A tyrosine stands out at the binding site of this target, a HicA family toxin from a Bacillota type II toxin-antitoxin system. It sits on a helix beside a valine, in a site that mixes hydrophobic side chains with lysines and an arginine.

Target sequence: MSKIEKLIAKIENYKSGNKIEFSDLEKYLKYSGFKKKKQNGTSHVIFTHDLLDRPFPIPKHGNSVKEVYVKKAVELVEEINYRKEER

Starting sequence of the 94-residue minibinder: QSLADELRNLRRAFERYKRIRKKYKKKAKKYRRRLKRAIKNATDAFERYLRENPGSDSDEYRELLKRYFELFGDVFGFLFKLGDLDDYNIDNYQ

Backbone model:
């Protein structure tokens, strides 16, 4: 299994209590077509995708990311995949 | 402050900034700073709420998550469209 396939599996099969690094979530989102921006004066890194109506801002306070953002990221990627099939 | 309170505070600061930015350039900087503070406060309240409610799946939890992600998306979407987000060192110029 490739590095990216292992990463996708790690993110999409995420279990409570597992640690996910912010960099891993970032790679997952970038692979899925998100663009990254930074909001000056806040802790947030902002991910956007042309097929989504809203940005996905994630606060970055260190090297790890909270479960809620991992689950939301998977949900958004599923929405993107659905919308790609409708095009 | 509760998460619900801080989300309400963030919504209020966001709506105020949108109104003021259009009319009053000088006051817009003041309300932009207030909006950024409200973003921080709501973020801290959300993270505290998650620590205090591990593994929750209640209707209240789901509604607060929905409100959080929708509001933060709307706030940062507005800031992005203004060009405020594109440059670490130069706000929305050039």
């Amino acid at each position: 299994m490739s590095k990216i396939e292992k990463l996708i599996a790690k993110i999409e099969n995420y279990k409570s209590g597992n640690k996910i690094e912010f960099s891993d979530l970032e790679k997952y989102l970038k692979y899925s077509g998100f663009k990254k921006k930074k909001q000056n004066g806040t802790s947030h890194v902002i991910f956007t995708h042309d097929l989504l109506d809203r940005p996905f801002p994630i606060p970055k306070h260190g090297n790890s990311v909270k479960e809620v953002y991992v689950k939301k990221a998977v949900e958004l990627v599923e929405e993107i995949n659905y919308r790609k099939e409708e095009r | 402050q509760s998460l619900a309170d801080e989300l309400r505070n963030l919504r209020r600061a966001f709506e105020r900034y949108k109104r003021i930015r259009k009319k009053y350039k000088k006051k817009a900087k003041k309300y932009r700073r207030r909006l950024k503070r409200a973003i921080k406060n709501a973020t801290d309240a959300f993270e505290r709420y998650l620590r205090e409610n591990p593994g929750s799946d209640s209707d209240e939890y789901r509604e607060l998550l929905k409100r959080y992600f929708e509001l933060f998306g709307d706030v940062f979407g507005f800031l992005f469209k203004l060009g405020d987000l594109d440059d670490y060192n130069i706000d929305n110029y050039q």

All structures and binding effects described here come from computation, not measurement. Each design adds mutations to the template, the best binder so far, and is compared with it. The starting binder meets the target through its second and third helices.

## Design 1: positions 36 and 47

Helix 2 receives phenylalanine in place of Lys36 and aspartate in place of Glu47. Lys36 hydrogen-bonds to the backbone of target Asn40 and touches Gly41, while Glu47 hydrogen-bonds to target His61 and rests against Lys66.

The predicted interaction with the target benefits, and this design becomes the template. Phe36 lies across target Gln39, Gly41 and Thr42, while Asp47 keeps only the Lys66 contact. A flat ring may suit the exposed backbone around a glycine, but either mutation could supply the gain.

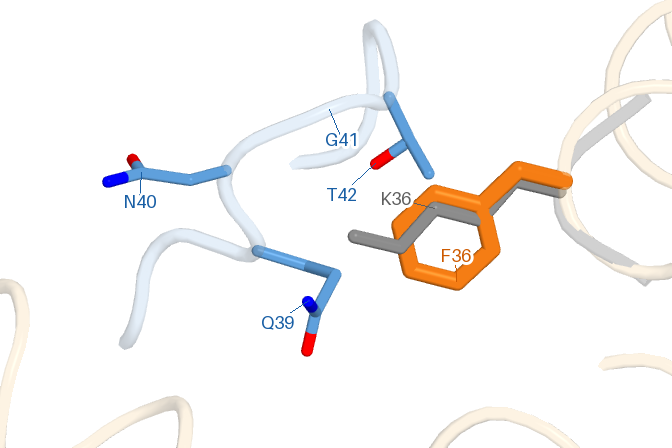
Phenylalanine (orange) in place of Lys36 (gray), with target Gln39, Asn40, Gly41 and Thr42 in blue. Dashes in these pictures mark polar contacts in a single prediction; the text counts only contacts that most of the models share.

## Design 2: position 46

Arginine goes in place of Phe46, a helix 2 residue that packs against target Val68 and Tyr69.

Versus the template, this variant is predicted to be the weaker binder. Arg46 keeps both contacts and hydrogen-bonds to Tyr69, but lies near target Lys66. The binder shifts, gaining salt bridges elsewhere while losing contacts with target Gly41, Thr42 and His44. Repulsion between like charges is a plausible cause.

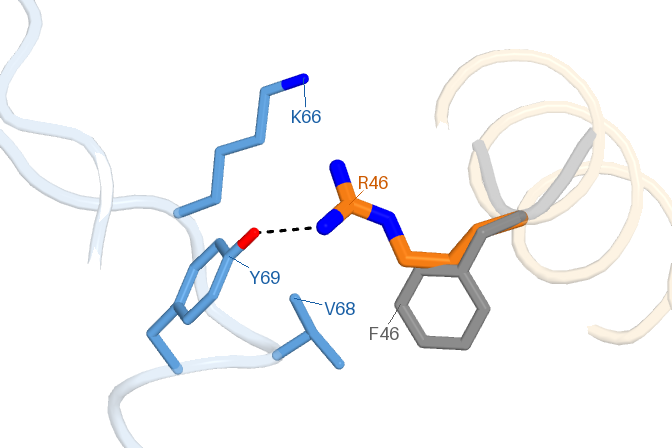
Arginine in place of Phe46 near target Lys66, Val68 and Tyr69, with the old binder overlaid on the new pose.

## Design 3: positions 74 and 80

Helix 3 takes proline in place of Asp74, which forms a salt bridge with target Arg54, and histidine in place of Phe80, which leans on target Lys37.

The computed outcome is a large loss of binding. His80 still meets Lys37, but Pro74 hardly reaches Arg54 and the binder moves. Proline removes the charge and tends to disrupt helices, making it the likelier culprit, though histidine may contribute.

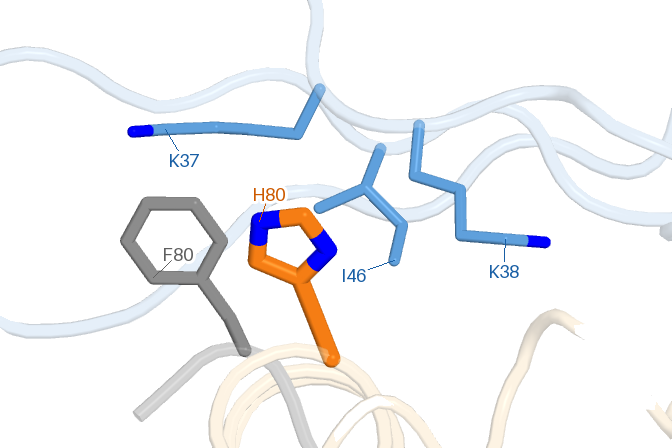
Histidine in place of Phe80, with target Lys37, Lys38 and Ile46.

## Design 4: position 68

This design has methionine in place of Tyr68, a helix 3 residue that both packs against and hydrogen-bonds to target Tyr69.

As far as predicted binding goes, the mutation is neutral, and the template stays. Met68 makes no lasting target contact, which suggests that the pairing of the two tyrosines contributes little.

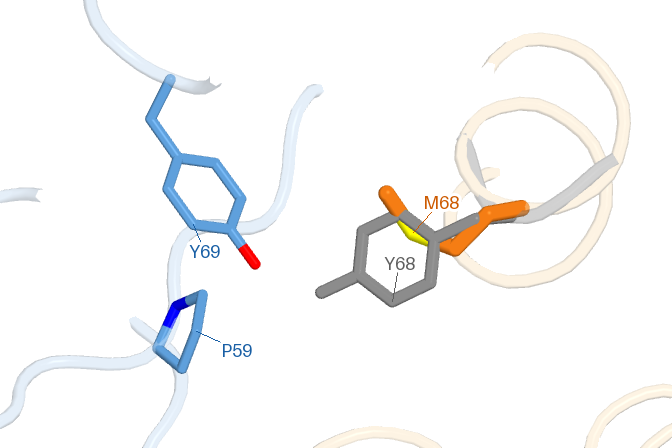
Methionine in place of Tyr68, with target Pro59 and Tyr69.

## Design 5: position 77

Tryptophan goes in place of Gly77, which only grazes target Pro55 from helix 3.

The variant is expected to bind about as strongly as the template and is not kept. Trp77 reaches target Thr48 and Pro55, but the binder shifts and helix 2 loses contacts with target Gly41, Thr42 and His44. The gains and losses may cancel.

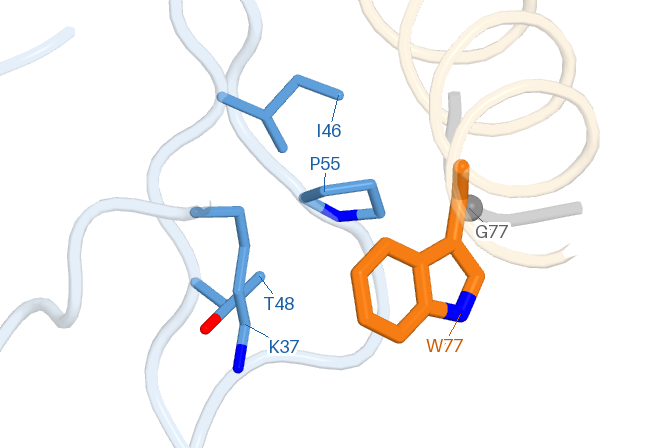
Tryptophan in place of Gly77, with target Lys37, Ile46, Thr48 and Pro55.

## Design 6: positions 74 and 89

The mutations are glutamate in place of Asp74, the salt-bridge partner of target Arg54, and tryptophan in place of Asn89, a loop residue that brushes target Lys36 and Lys37.

For this binder, the pair is predicted to hinder binding. Glu74 touches Arg54 without bridging to it, and Trp89 finds no stable partner. Binder Phe69 also loses target Phe56, and binder Glu70 loses Arg54. The longer acid may place its charge poorly, although its effect cannot be separated from the tryptophan's.

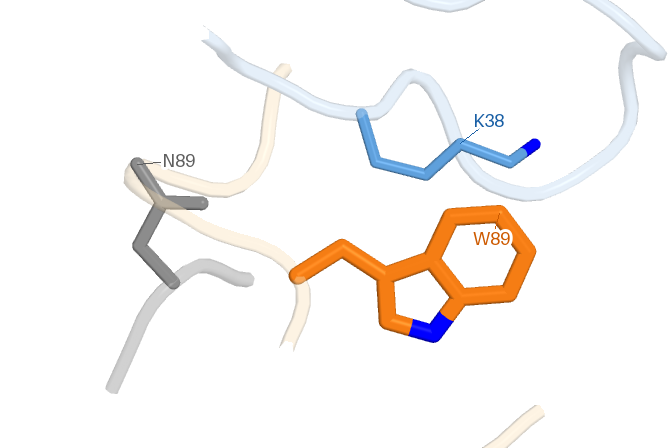
Tryptophan in place of Asn89 near target Lys38, with the old binder overlaid on the new pose.

## Design 7: positions 39 and 68

Lysine goes in place of Ile39, which touches target Thr42 from helix 2, and arginine in place of Tyr68, the partner of target Tyr69.

The modelled interaction suffers badly, and no reliable bound arrangement emerges. There are no contacts to interpret, but adding positive charges opposite an already basic site is probably unfavorable.

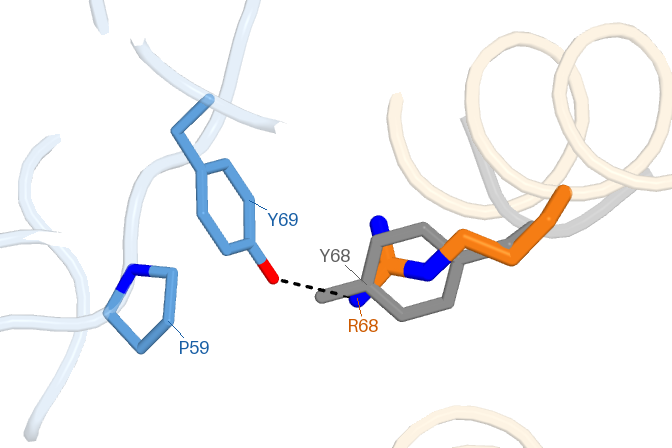
Arginine in place of Tyr68, with target Pro59 and Tyr69.

## Design 8: position 76

Helix 3 takes leucine in place of Phe76, whose ring contacts target Gln39, Thr42, His44, Ile46 and Pro57.

Against the template, this variant is computed to be the weaker binder. Leu76 keeps His44, Ile46 and Pro57 but misses Gln39 and Thr42. Binder Thr43 also loses target Pro59, though Asp47 gains a salt bridge to target Lys66. Leucine seems too small to cover this broad patch on the target's strands.

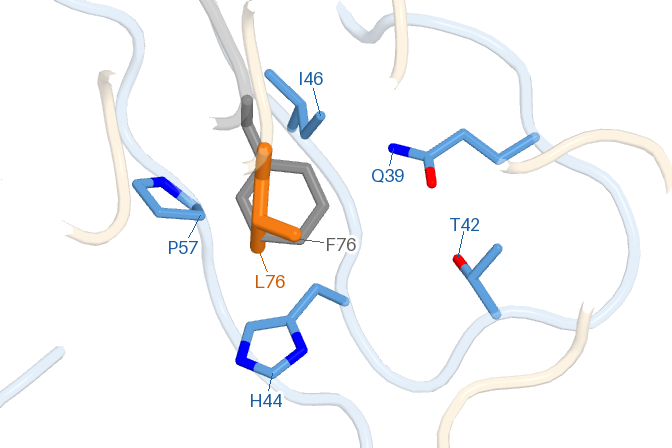
Leucine in place of Phe76, with target Gln39, Thr42, His44, Ile46 and Pro57.

## Design 9: positions 39 and 69

This design combines threonine in place of Ile39, which touches target Thr42, with leucine in place of Phe69, a helix 3 residue nestled among target Phe56, Val68, Tyr69 and Lys72.

The predicted result is a large loss of binding. Thr39 has no consistent contact, Leu69 retains only Lys72, and the binder settles differently. Losing the ring from a largely hydrophobic cluster likely matters, but both mutations remove packing.

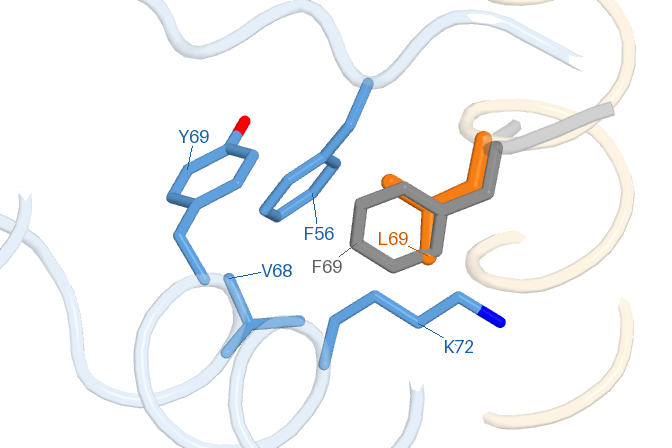
Leucine in place of Phe69, with target Phe56, Val68, Tyr69 and Lys72.

## Design 10: positions 36 and 86

Lysine goes in place of Phe36, which covers target Gln39, Gly41 and Thr42, and leucine in place of Asp86, a loop residue just within reach of target Lys37.

For modelled binding, the combination is strongly detrimental. The binder shifts, leaving Lys36 in faint contact with target Gly41 and Leu86 with target Asn40. This agrees with design 1 in suggesting a useful role for Phe36, again without isolating it.

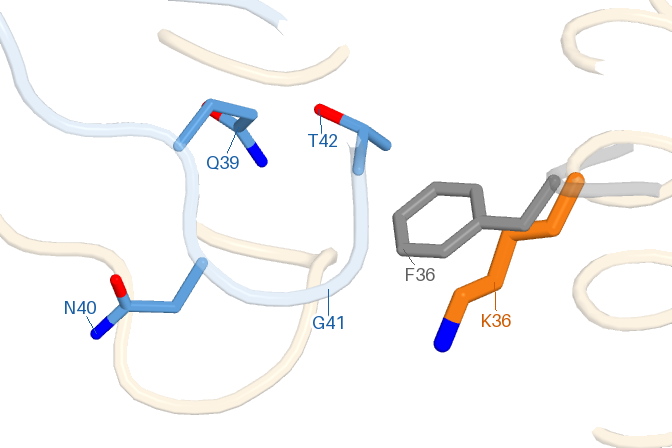
Lysine in place of Phe36, with target Gln39, Asn40, Gly41 and Thr42.

## Design 11: position 47

Helix 2 receives arginine in place of Asp47, which rests against target Lys66.

The variant is expected to bind far less strongly, and it cannot be placed on the target with confidence. Reversing the charge next to Lys66 probably turns attraction into repulsion.

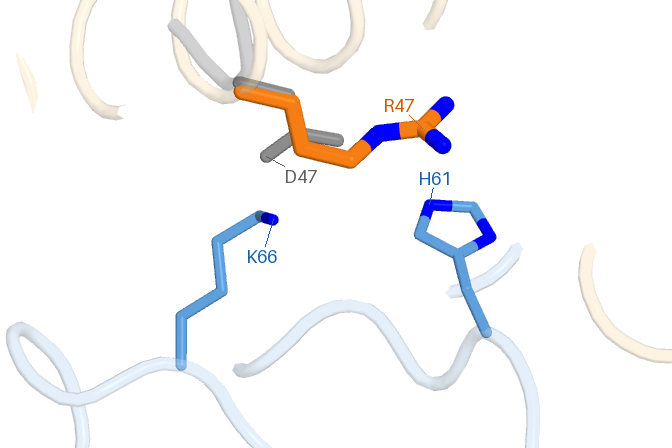
Arginine in place of Asp47 near target His61 and Lys66, with the variant overlaid on the template's pose.

## Design 12: position 85

Serine goes in place of Leu85, which lies against target Lys37 and Gln39 at the end of helix 3.

For this binder, the mutation helps predicted binding, and the design becomes the template. Ser85 holds no persistent target contact, so the contacts do not explain the gain. A small polar residue may simply suit this edge of the interface.

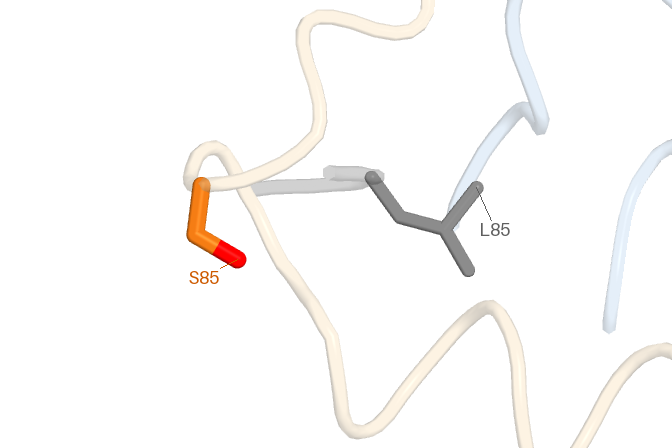
Serine in place of Leu85, with the old binder overlaid on the new pose and no target residue near enough to draw.

## Design 13: positions 36 and 72

The mutations are leucine in place of Phe36, now touching target Gly41 and Thr42, and isoleucine in place of Phe72, which meets target His44 from helix 3.

The computed interaction is essentially unaffected, so the template stays. Leu36 skims target Asn40, Gly41 and Thr42, and Ile72 moves to target Pro57. As the binder shifts, its Tyr68 leaves target Tyr69, but its Thr43 and Asp84 gain hydrogen bonds to target His44 and Gln39, respectively. These may offset the lost packing.

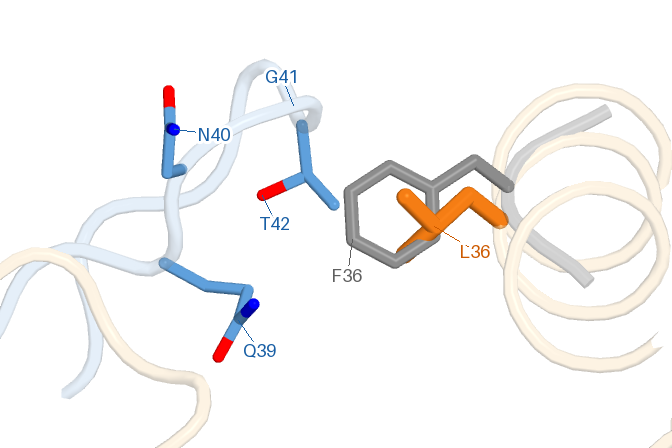
Leucine in place of Phe36, with target Gln39, Asn40, Gly41 and Thr42.

## Design 14: position 80

Helix 3 takes leucine in place of Phe80, which leans on target Lys37.

Versus the template, this variant is predicted to be the stronger binder, and it is carried forward. Leu80 keeps Lys37 and adds target Ile46, while binder Phe36 regains target Gln39. The branched side chain may fit against these strands better than a flat ring does.

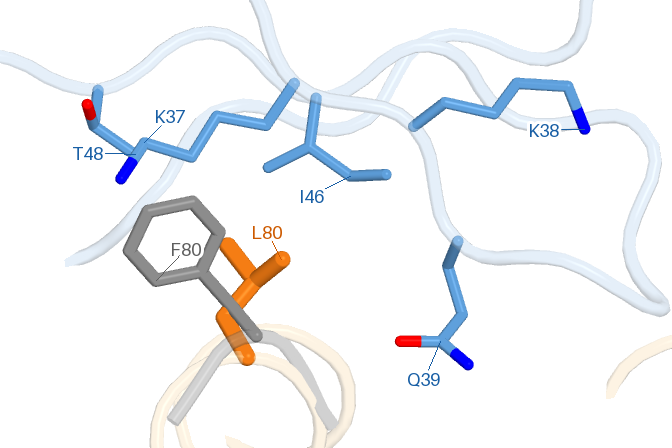
Leucine in place of Phe80, with target Lys37, Lys38, Gln39, Ile46 and Thr48.

## Design 15: position 93

Isoleucine goes in place of Tyr93, a residue in the binder's tail that lightly touches target Asn40.

The modelled outcome is no real change in binding, and the mutation is not kept. Ile93 has no settled contact, so this position probably contributes little with either side chain.

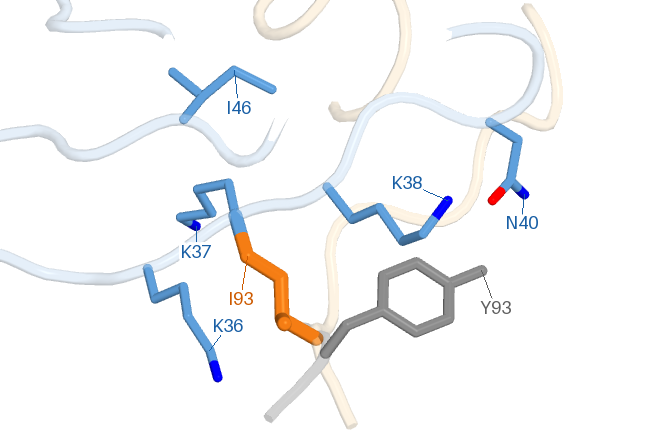
Isoleucine in place of Tyr93, with target Lys36, Lys37, Lys38, Asn40 and Ile46.

## Design 16: position 47

This design has threonine in place of Asp47, which forms a salt bridge with target Lys66 in the current template.

As far as predicted binding goes, the mutation is severely detrimental, and no trustworthy complex results. Since both neutral threonine and basic arginine fare poorly here, the negative charge itself seems important.

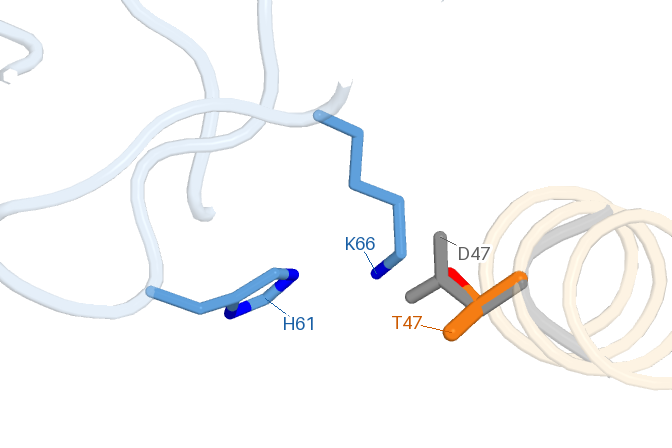
Threonine in place of Asp47 near target His61 and Lys66, with the variant overlaid on the template's pose.

## Design 17: position 32

Helix 2 receives serine in place of Arg32, which makes only glancing contact with target Gln39.

The variant is expected to bind less strongly. Ser32 does not engage the target steadily, and binder Phe36 loses its contact with Gln39. Arg32, one helical turn away, may help position that ring.

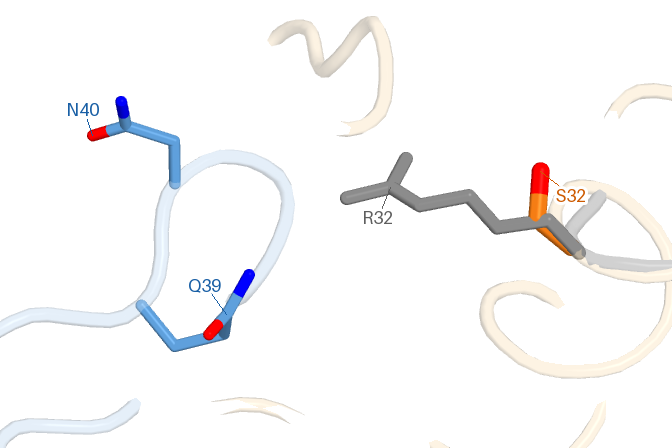
Serine in place of Arg32, with target Gln39 and Asn40.

## What the target wants

The best overall is design 14, predicted to bind far better than the start. It carries phenylalanine in place of Lys36, aspartate in place of Glu47, leucine in place of Phe80 and serine in place of Leu85.

Final sequence: QSLADELRNLRRAFERYKRIRKKYKKKAKKYRRRLFRAIKNATDAFDRYLRENPGSDSDEYRELLKRYFELFGDVFGFLLKLGDSDDYNIDNYQ

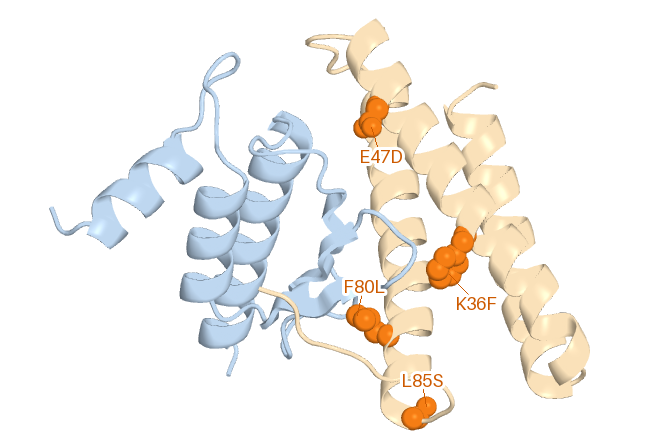
The final complex, with the target pale blue, the binder pale orange and the side chains that differ from the start as orange spheres.

The predictions favor an aromatic center on the binder: Phe46 against target Val68 and Tyr69, Phe76 over target His44, Ile46 and Pro57, and probably Phe69 among target Phe56, Val68 and Tyr69. Around it they favor aspartates facing basic residues, with Asp47 opposite target Lys66 and, on evidence from paired mutations only, Asp74 opposite target Arg54.

Toward the edge, they favor leucine at binder position 80, serine at 85, arginine at 32 and probably a hydrophobic residue at 36, over the target's Gly41 loop. Binder positions 68, 77 and 93 each tolerate a substitution without predicted gain. The changes to avoid are adding positive charge near target Lys66, removing the acid at 47, shrinking the ring at 76, and probably also shrinking the ring at 69 or disturbing the salt bridge at 74.